The target is a phage gp6-like head-tail connector protein: MKRTKSMIYKETSKSIDLFLYATSDDDLYRRMITPIIENLRKKAIKGAYDKEKAVDAYYYIATEASKNYNKDFGYSFSVSDRFSAAVDMEEYYREDEVFL

The starting design was a 94-residue minibinder: MRVRERISRLKRQQEEVRKNPSLSYKERRILFIQLNIERFEIMQEALKEELERAKDNGGNRLSPEEERRARRKLERLERKKEKFESKKEELEKE

Predicted starting complex, target first:
């Protein structure tokens, strides 16, 4: 993923909203998150876990979650908030799901 | 090993929350906030115990840099907990 100047981690009320929406949604978890976790586990076993590439994968998920959120509630999350949620998702899944 | 077990229990609770069709979106958000706060507290407890063991464990001391990293992580977890508690209060007023 190409990193932009707007991709700065800042935990805000909105980035927390998106993190919670994405991680608490059963369909998104089963459909998108678990395949990414499985792929990252394989990389971790090989000693090839790349934190920045993992955040890129979660940014894609956060962007999809943001589209679903917009459809439901009419709010569109900024690049900064989507990126911040992705960083939080990487940390959240890394120690508890990827590195067992 | 108790830390991993406690985290695993929280992950199972989150799975039950995700799957529960009777919960509104607001209810799921509040429960996920509370489970995340508990996770942060468990991680803080583990770090504090590690720091205490390093003092008294027969010469198995943390390096000054390892100690600084652990203390910075404790503070980071405290800040995250504060923001999640603030978000929970915000949602409870809605």
């Amino acid at each position: 993923m190409k990193r932009t100047k707007s991709m700065i981690y800042k935990e805000t009320s909105k980035s927390i909203d998106l993190f919670l929406y994405a991680t608490s949604d059963d369909d998104l978890y089963r459909r998108m998150i678990t395949p990414i976790i499985e792929n990252l586990r394989k990389k971790a076993i090989k000693g090839a876990y790349d934190k920045e590439k993992a955040v890129d994968a979660y940014y894609y998920i956060a962007t999809e979650a943001s589209k679903n959120y917009n459809k439901d509630f009419g709010y569109s999350f900024s690049v900064s908030d989507r990126f911040s949620a992705a960083v939080d998702m990487e940390e959240y899944y890394r120690e508890d799901e990827v590195f067992l | 090993m108790r830390v991993r077990e406690r985290i695993s229990r929280l992950k199972r609770q989150q799975e039950e929350v995700r799957k529960n069709p009777s919960l509104s979106y607001k209810e799921r958000r509040i429960l996920f906030i509370q489970l995340n706060i508990e996770r942060f507290e468990i991680m803080q407890e583990a770090l504090k115990e590690e720091l205490e063991r390093a003092k008294d464990n027969g010469g198995n001391r943390l390096s000054p840099e390892e100690e600084r990293r652990a203390r910075r992580k404790l503070e980071r977890l405290e800040r995250k907990k504060e923001k999640f508690e603030s978000k929970k209060e915000e949602l409870e007023k809605e």

The site was mostly helical. The target's I16, F19, L20 and Y92 offered hydrophobic surface, its S13, T23 and S24 offered hydrogen bonds, and its E11, D17, D26, D88, E91, E95 and D96 supplied negative charge. The binder met them with three helices rich in lysine and arginine.

Nothing was assayed; all structures and effects on binding are a model's predictions. Each mutant carried one or more swaps in the binder and was compared with the parent sequence, the best design up to that point.

## Mutant 1: R4K

The binder's R4, on helix 1, only grazed the target's L100. Swapping it for lysine was a probable wash for binding, and the parent sequence stayed. The lysine found no lasting partner, but it kept the charge and presumably had little to lose.

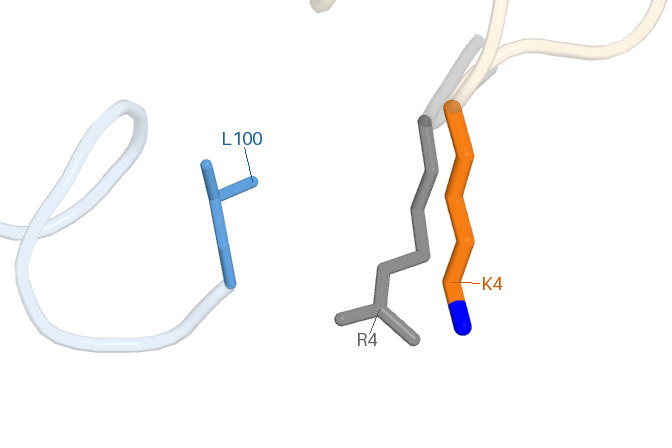
R4K near the target's L100, with the old side chain gray, the new one orange and the target blue. Each close-up shows one of several predicted models, with close polar atoms joined by dashes; the text goes by what most predictions agree on, which may be fewer bonds.

## Mutant 2: K19Y

On helix 1, K19 sat near another positive charge, the target's R30. Our model suggested that K19Y hindered recognition. The tyrosine hydrogen-bonded to the target's D26, but the binder's R39 lost its salt bridge to the target's D96, perhaps outweighing that gain.

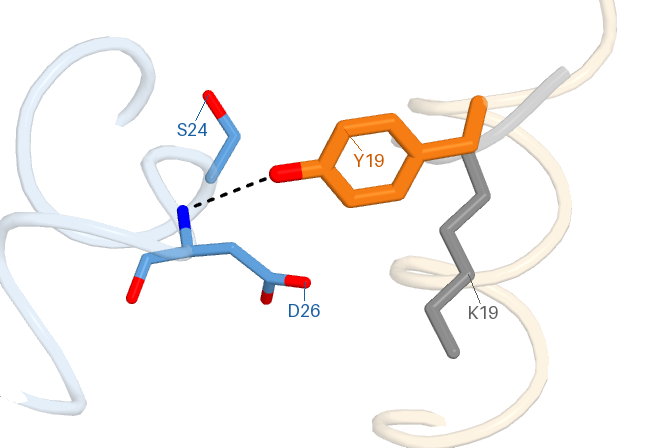
K19Y with the target's S24 and D26, the old binder overlaid on the new pose.

## Mutant 3: K11E, K19N, R28S

K11, on helix 1, hydrogen-bonded to the target's Y92 and paired with its D96. K19 lay near the target's R30, and R28, on helix 2, brushed its S24. With all three swaps, predicted affinity fell sharply, and no reliable pose emerged. Removing positive charge against an acidic site is a plausible cause, though no single swap can be blamed.

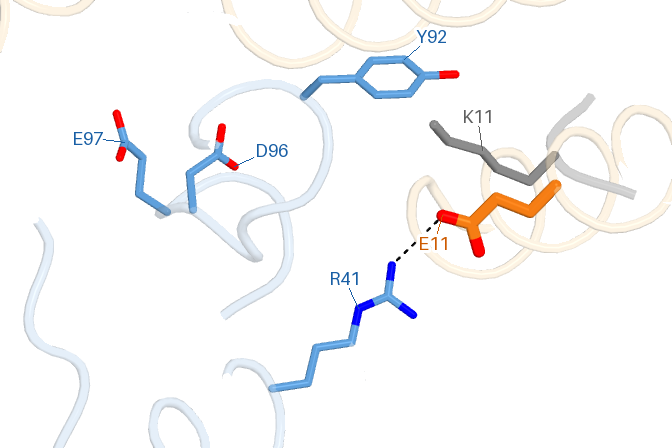
K11E with the target's R41, Y92, D96 and E97.

## Mutant 4: K19Q, M43S, K80L

K19 neighbored the target's R30, M43 on helix 2 skimmed its E95, and K80 on helix 3 bridged its E11 and D88. Against the parent sequence, the computed outcome was strongly negative. Leucine could not form those salt bridges, which may explain part of the drop. The new glutamine made only faint contact, and the serine none that lasted.

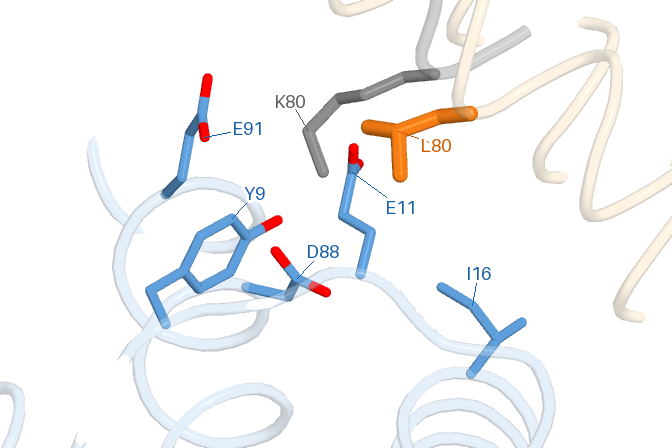
K80L with the target's E11, I16 and D88.

## Mutant 5: E15Q

E15, on helix 1, formed a salt bridge with the target's R30. Built into the parent sequence, E15Q was predicted to tighten binding, and it was carried forward. The glutamine gave up the bridge and just reached the target's D26, while the binder's R29 settled against the target's L20. Shedding a negative charge near that aspartate may have been worth more than the bridge.

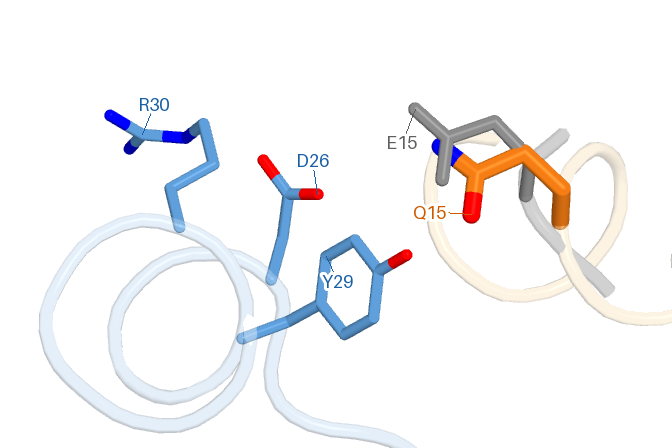
E15Q with the target's D26, Y29 and R30.

## Mutant 6: R4K, A46L, R76A

R4 now grazed the target's D96, A46 on helix 2 had no regular partner, and R76 on helix 3 paired with the target's E91. The trio was a probable severe impairment, with no dependable pose. Losing the arginine's salt bridge could have contributed, but that swap was never tried alone.

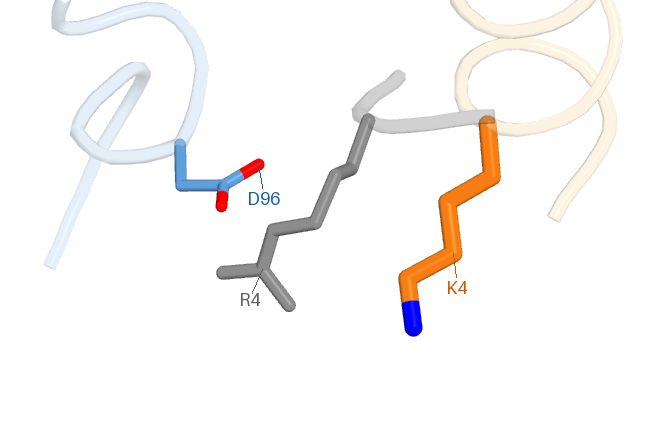
R4K near the target's D96, overlaid on the parent's pose.

## Mutant 7: K11M

K11 rested against the target's Y92 and hydrogen-bonded to its backbone. The model suggested that K11M badly hindered recognition, and it could not place the binder with confidence. Methionine has similar reach but no charged amine, so that group probably mattered.

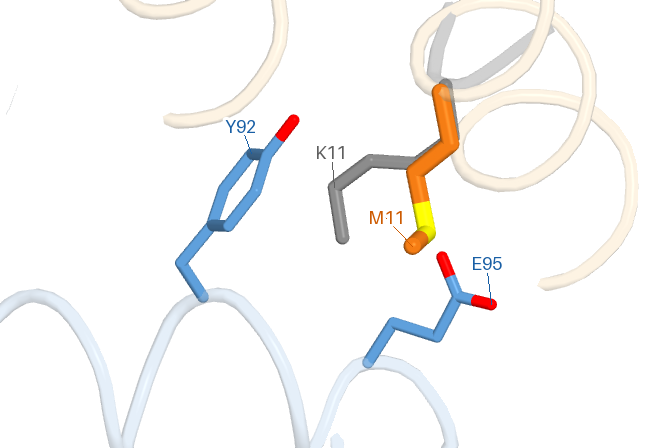
K11M with the target's Y92 and E95, overlaid on the parent's pose.

## Mutant 8: F84R

F84, on helix 3, lay against the target's I16 and F19. With arginine there, affinity was expected to plunge. No convincing pose was found, likely because a charged group suits this hydrophobic patch poorly.

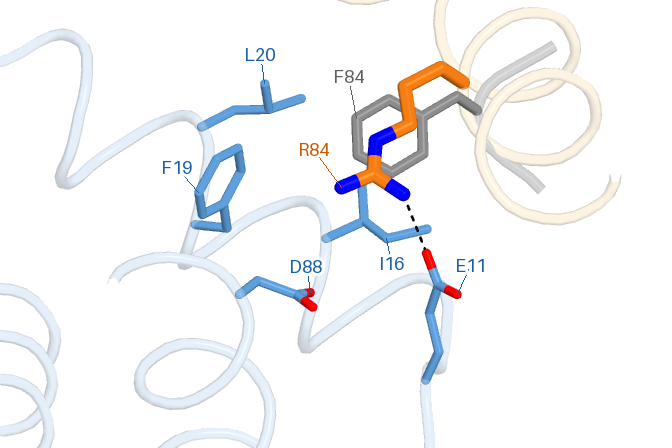
F84R with the target's I16, F19 and L20.

## Mutant 9: K87Y

K87, on helix 3, hydrogen-bonded to the target's S13, leaned on its I16 and formed a salt bridge with its D17. The computed effect of K87Y on binding was strongly negative. Tyrosine still touched the target's I16 and D17 but made neither polar link, suggesting that packing alone was not enough.

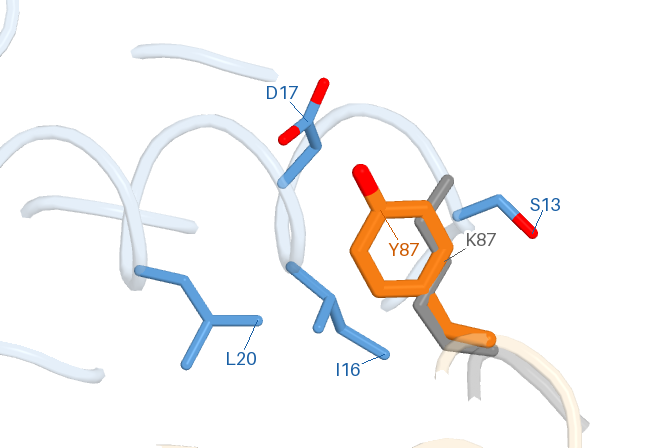
K87Y with the target's S13, I16, D17 and L20.

## Mutant 10: A46D

A46 had no consistent contact with the target. Placed in the parent sequence, A46D loosened predicted binding. The aspartate found no partner either, and the binder's K11 and Q14 each lost a contact with the target's Y92. Longer-range repulsion is possible, but no direct contact explains the result.

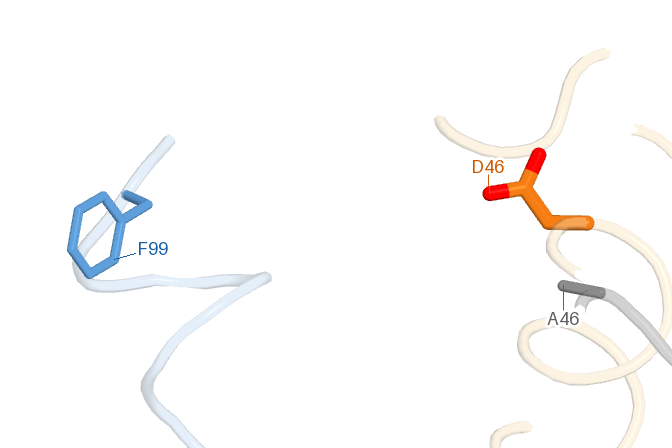
A46D with the target's F99.

## Mutant 11: Y25F, A46R, K80A

Y25, on helix 2, nestled against the target's Y21 and F73, and A46 was unengaged. K80 bridged the target's E11 and D88 and hydrogen-bonded to its Y9. Together the swaps were a probable major impairment, leaving the pose uncertain. Both mutants that replaced K80 fared badly, which hints that its bridges mattered, although each carried other swaps.

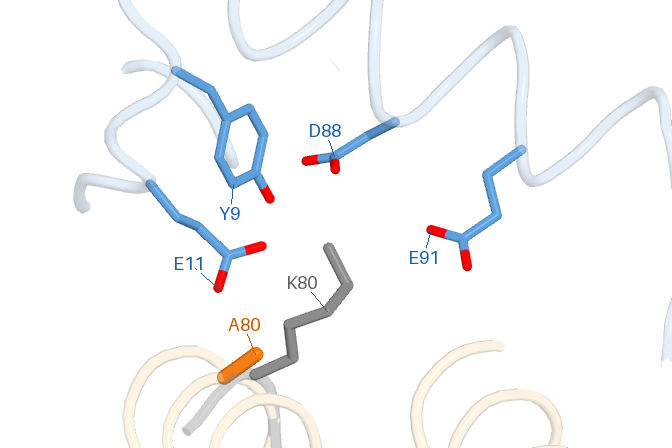
K80A with the target's Y9, E11, D88 and E91, overlaid on the parent's pose.

## Mutant 12: R18K

R18, on helix 1, hydrogen-bonded to the backbone of the target's T23 and lay along its S24, D25 and D26. Our model indicated that R18K hindered recognition. Lysine gained a salt bridge to the target's D26 but lost the backbone bond, so arginine's broad guanidinium group apparently offered more than charge.

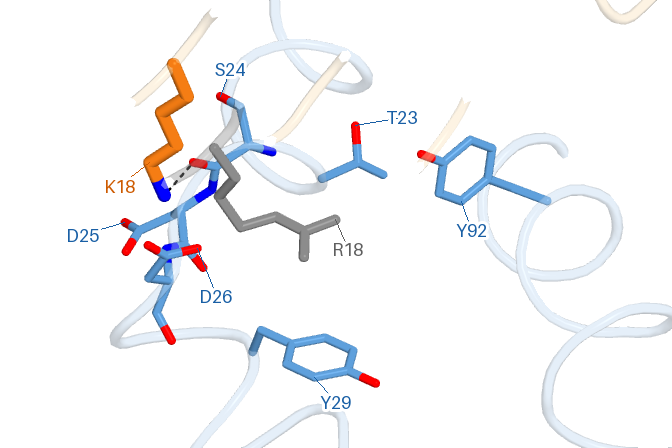
R18K with the target's T23, S24, D25 and D26.

## Mutant 13: R39V

R39, on helix 2, pressed against the target's Y92. With valine in its place, modelled affinity decreased steeply. The new side chain held no stable contact, probably because it was too short to reach.

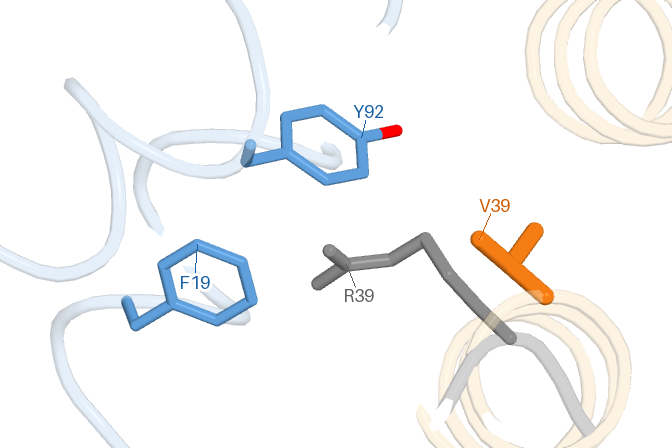
R39V with the target's F19 and Y92.

## Mutant 14: K19N

In this parent sequence, K19 only skimmed the target's D26. K19N computed as strongly negative for binding. Asparagine brushed the target's D26 and R30, and the binder's distant K87 lost its hydrogen bond to the target's S13. Local contacts hardly explain so large a drop; as with K19Y, the lost positive charge may have mattered.

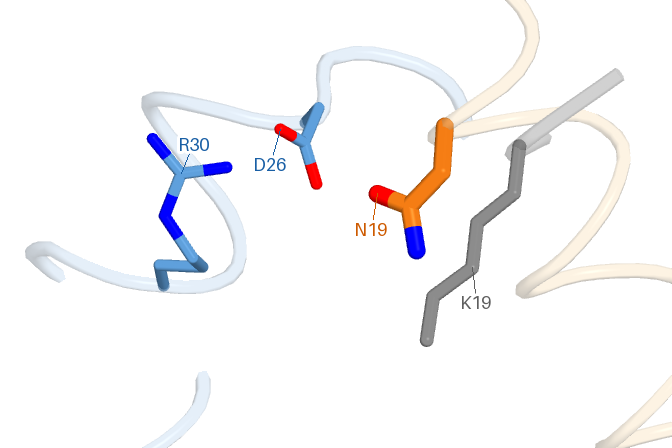
K19N with the target's D26 and R30.

## Mutant 15: K87E

K87 still engaged the target's S13, I16 and D17. Introducing K87E was predicted to loosen binding greatly, and no trustworthy pose remained. Glutamate would likely repel the target's D17, and together with K87Y this points to a need for positive charge here.

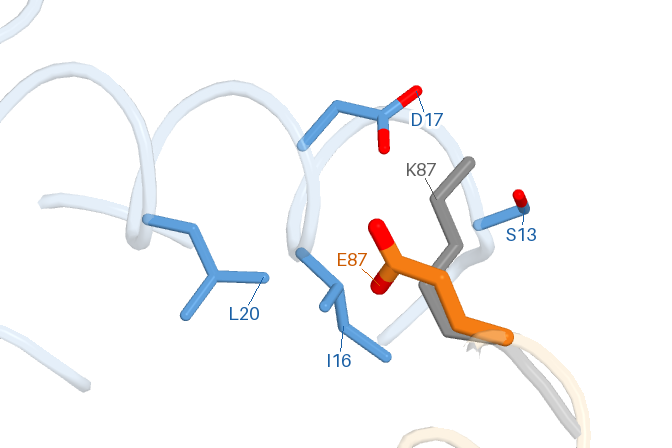
K87E with the target's S13, I16 and D17, overlaid on the parent's pose.

## Mutant 16: F84Q

The ring of F84 covered the target's I16 and F19. Glutamine was a probable large impairment to binding. It kept contact with the target's I16 and hydrogen-bonded to its S13 backbone, but let go of its F19, and the pose shifted. With charged and neutral polar replacements both faring poorly, the hydrophobic ring looked important.

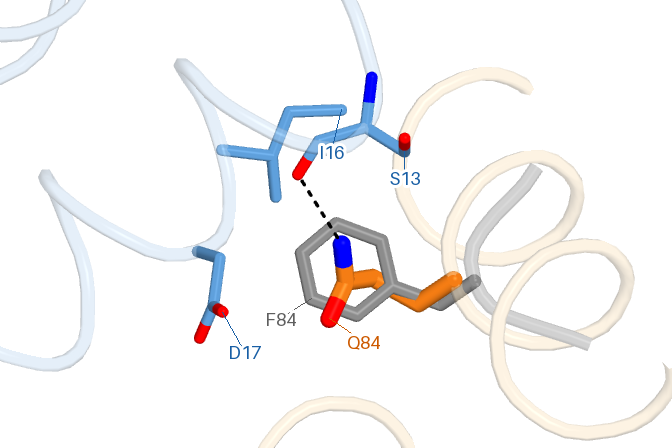
F84Q with the target's S13, I16 and D17, the old binder overlaid on the new pose.

## Mutant 17: N36Y

N36, on helix 2, scarcely reached the target's F19, L20 and Y92. The model suggested that N36Y enhanced recognition, and this mutant became the parent sequence. Tyrosine fitted against all three and hydrogen-bonded to the target's T23, while the binder's R39 regained its bridge to the target's D96. The larger ring probably filled space that asparagine had left open.

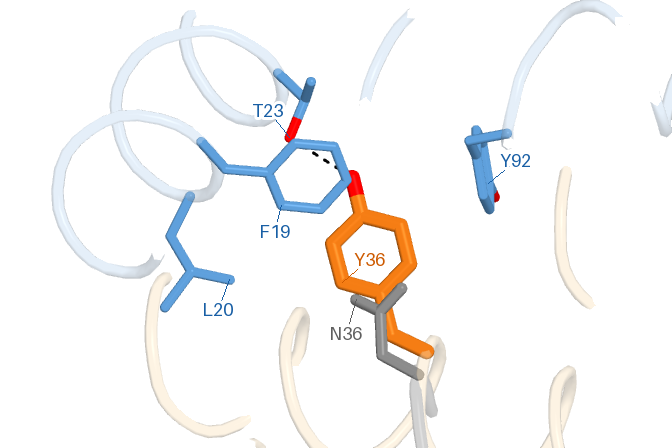
N36Y with the target's F19, L20, T23 and Y92.

## Mutant 18: R29N

R29, on helix 2, now lightly touched the target's D17 and L20. With R29N, affinity was expected to stay put, and the swap was not kept. Asparagine met both more closely and hydrogen-bonded to the aspartate, but the pose moved and the binder's R18 lost its bond to the target's T23. Gains and losses may have cancelled.

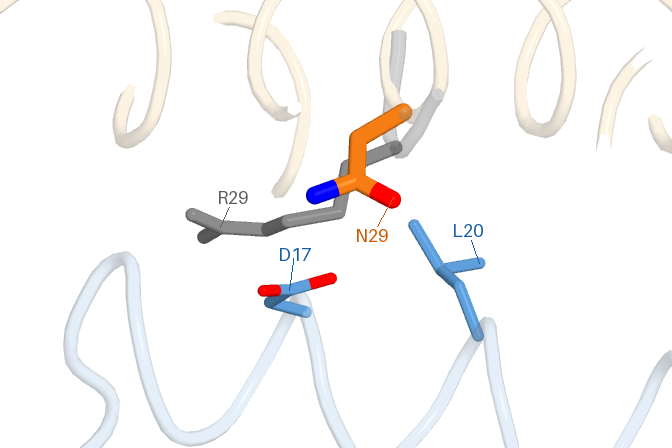
R29N with the target's D17 and L20, the old binder overlaid on the new pose.

## Mutant 19: R4K, N20D, L77H

R4 now lay on the target's F99 and L100, hydrogen-bonding to the latter's backbone. The binder's N20, in a loop, and L77, on helix 3, had no lasting partners. The computed outcome was positive for binding, and all three swaps were kept. Only the histidine reached the target, grazing its E95, while the binder's Y25 gained a hydrogen bond to the target's Y21 backbone. These contacts do not clearly explain the gain, and no one swap can take the credit.

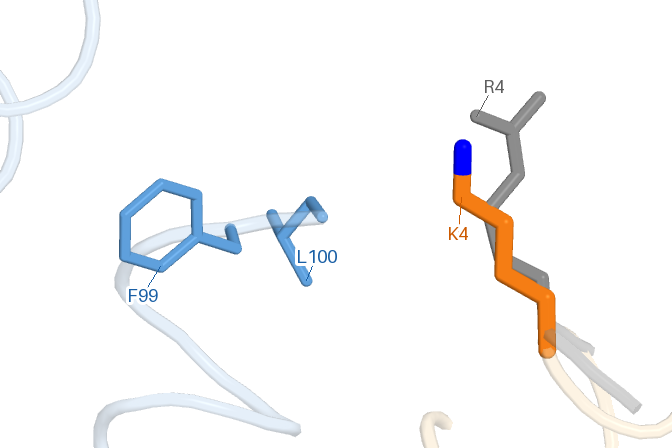
R4K with the target's F99 and L100.

## What this target wants

The best design carried R4K, E15Q, N20D, N36Y and L77H, and was predicted to bind far better than the start: MRVKERISRLKRQQQEVRKDPSLSYKERRILFIQLYIERFEIMQEALKEELERAKDNGGNRLSPEEERRARRKLERHERKKEKFESKKEELEKE

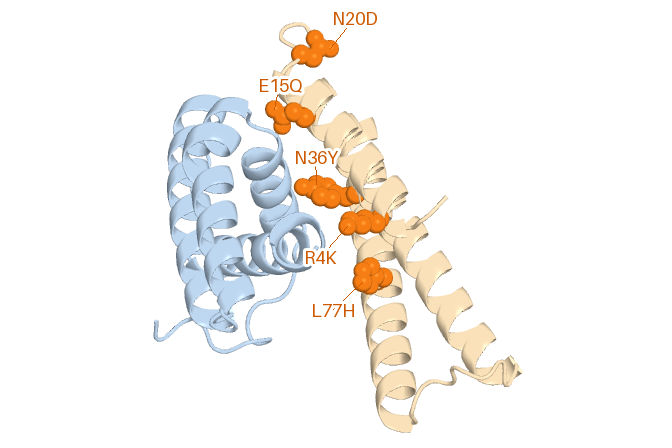
The final complex, with the target pale blue, the binder pale orange and the changed side chains as orange spheres.

The predictions favored aromatic side chains over the target's hydrophobic patch: the binder's F84 on the target's I16 and F19, and the binder's Y36 on the target's F19, L20 and Y92. The binder's Y25, F32 and I33 extended that packing, though none was tested alone.

Around this core, they favored long, positive side chains on the binder: lysine at 11, 19 and 87, and arginine at 18 and 39. The binder's R76 and K80 also paired with target acids, but were only swapped in combinations. At position 15, neutral glutamine was preferred to glutamate.

The predictions argued against polar residues at binder position 84, a short side chain at 39, acids at 46 or 87, and giving up the lysines at 11 or 19. At 18, even lysine was predicted to be a poorer fit than arginine.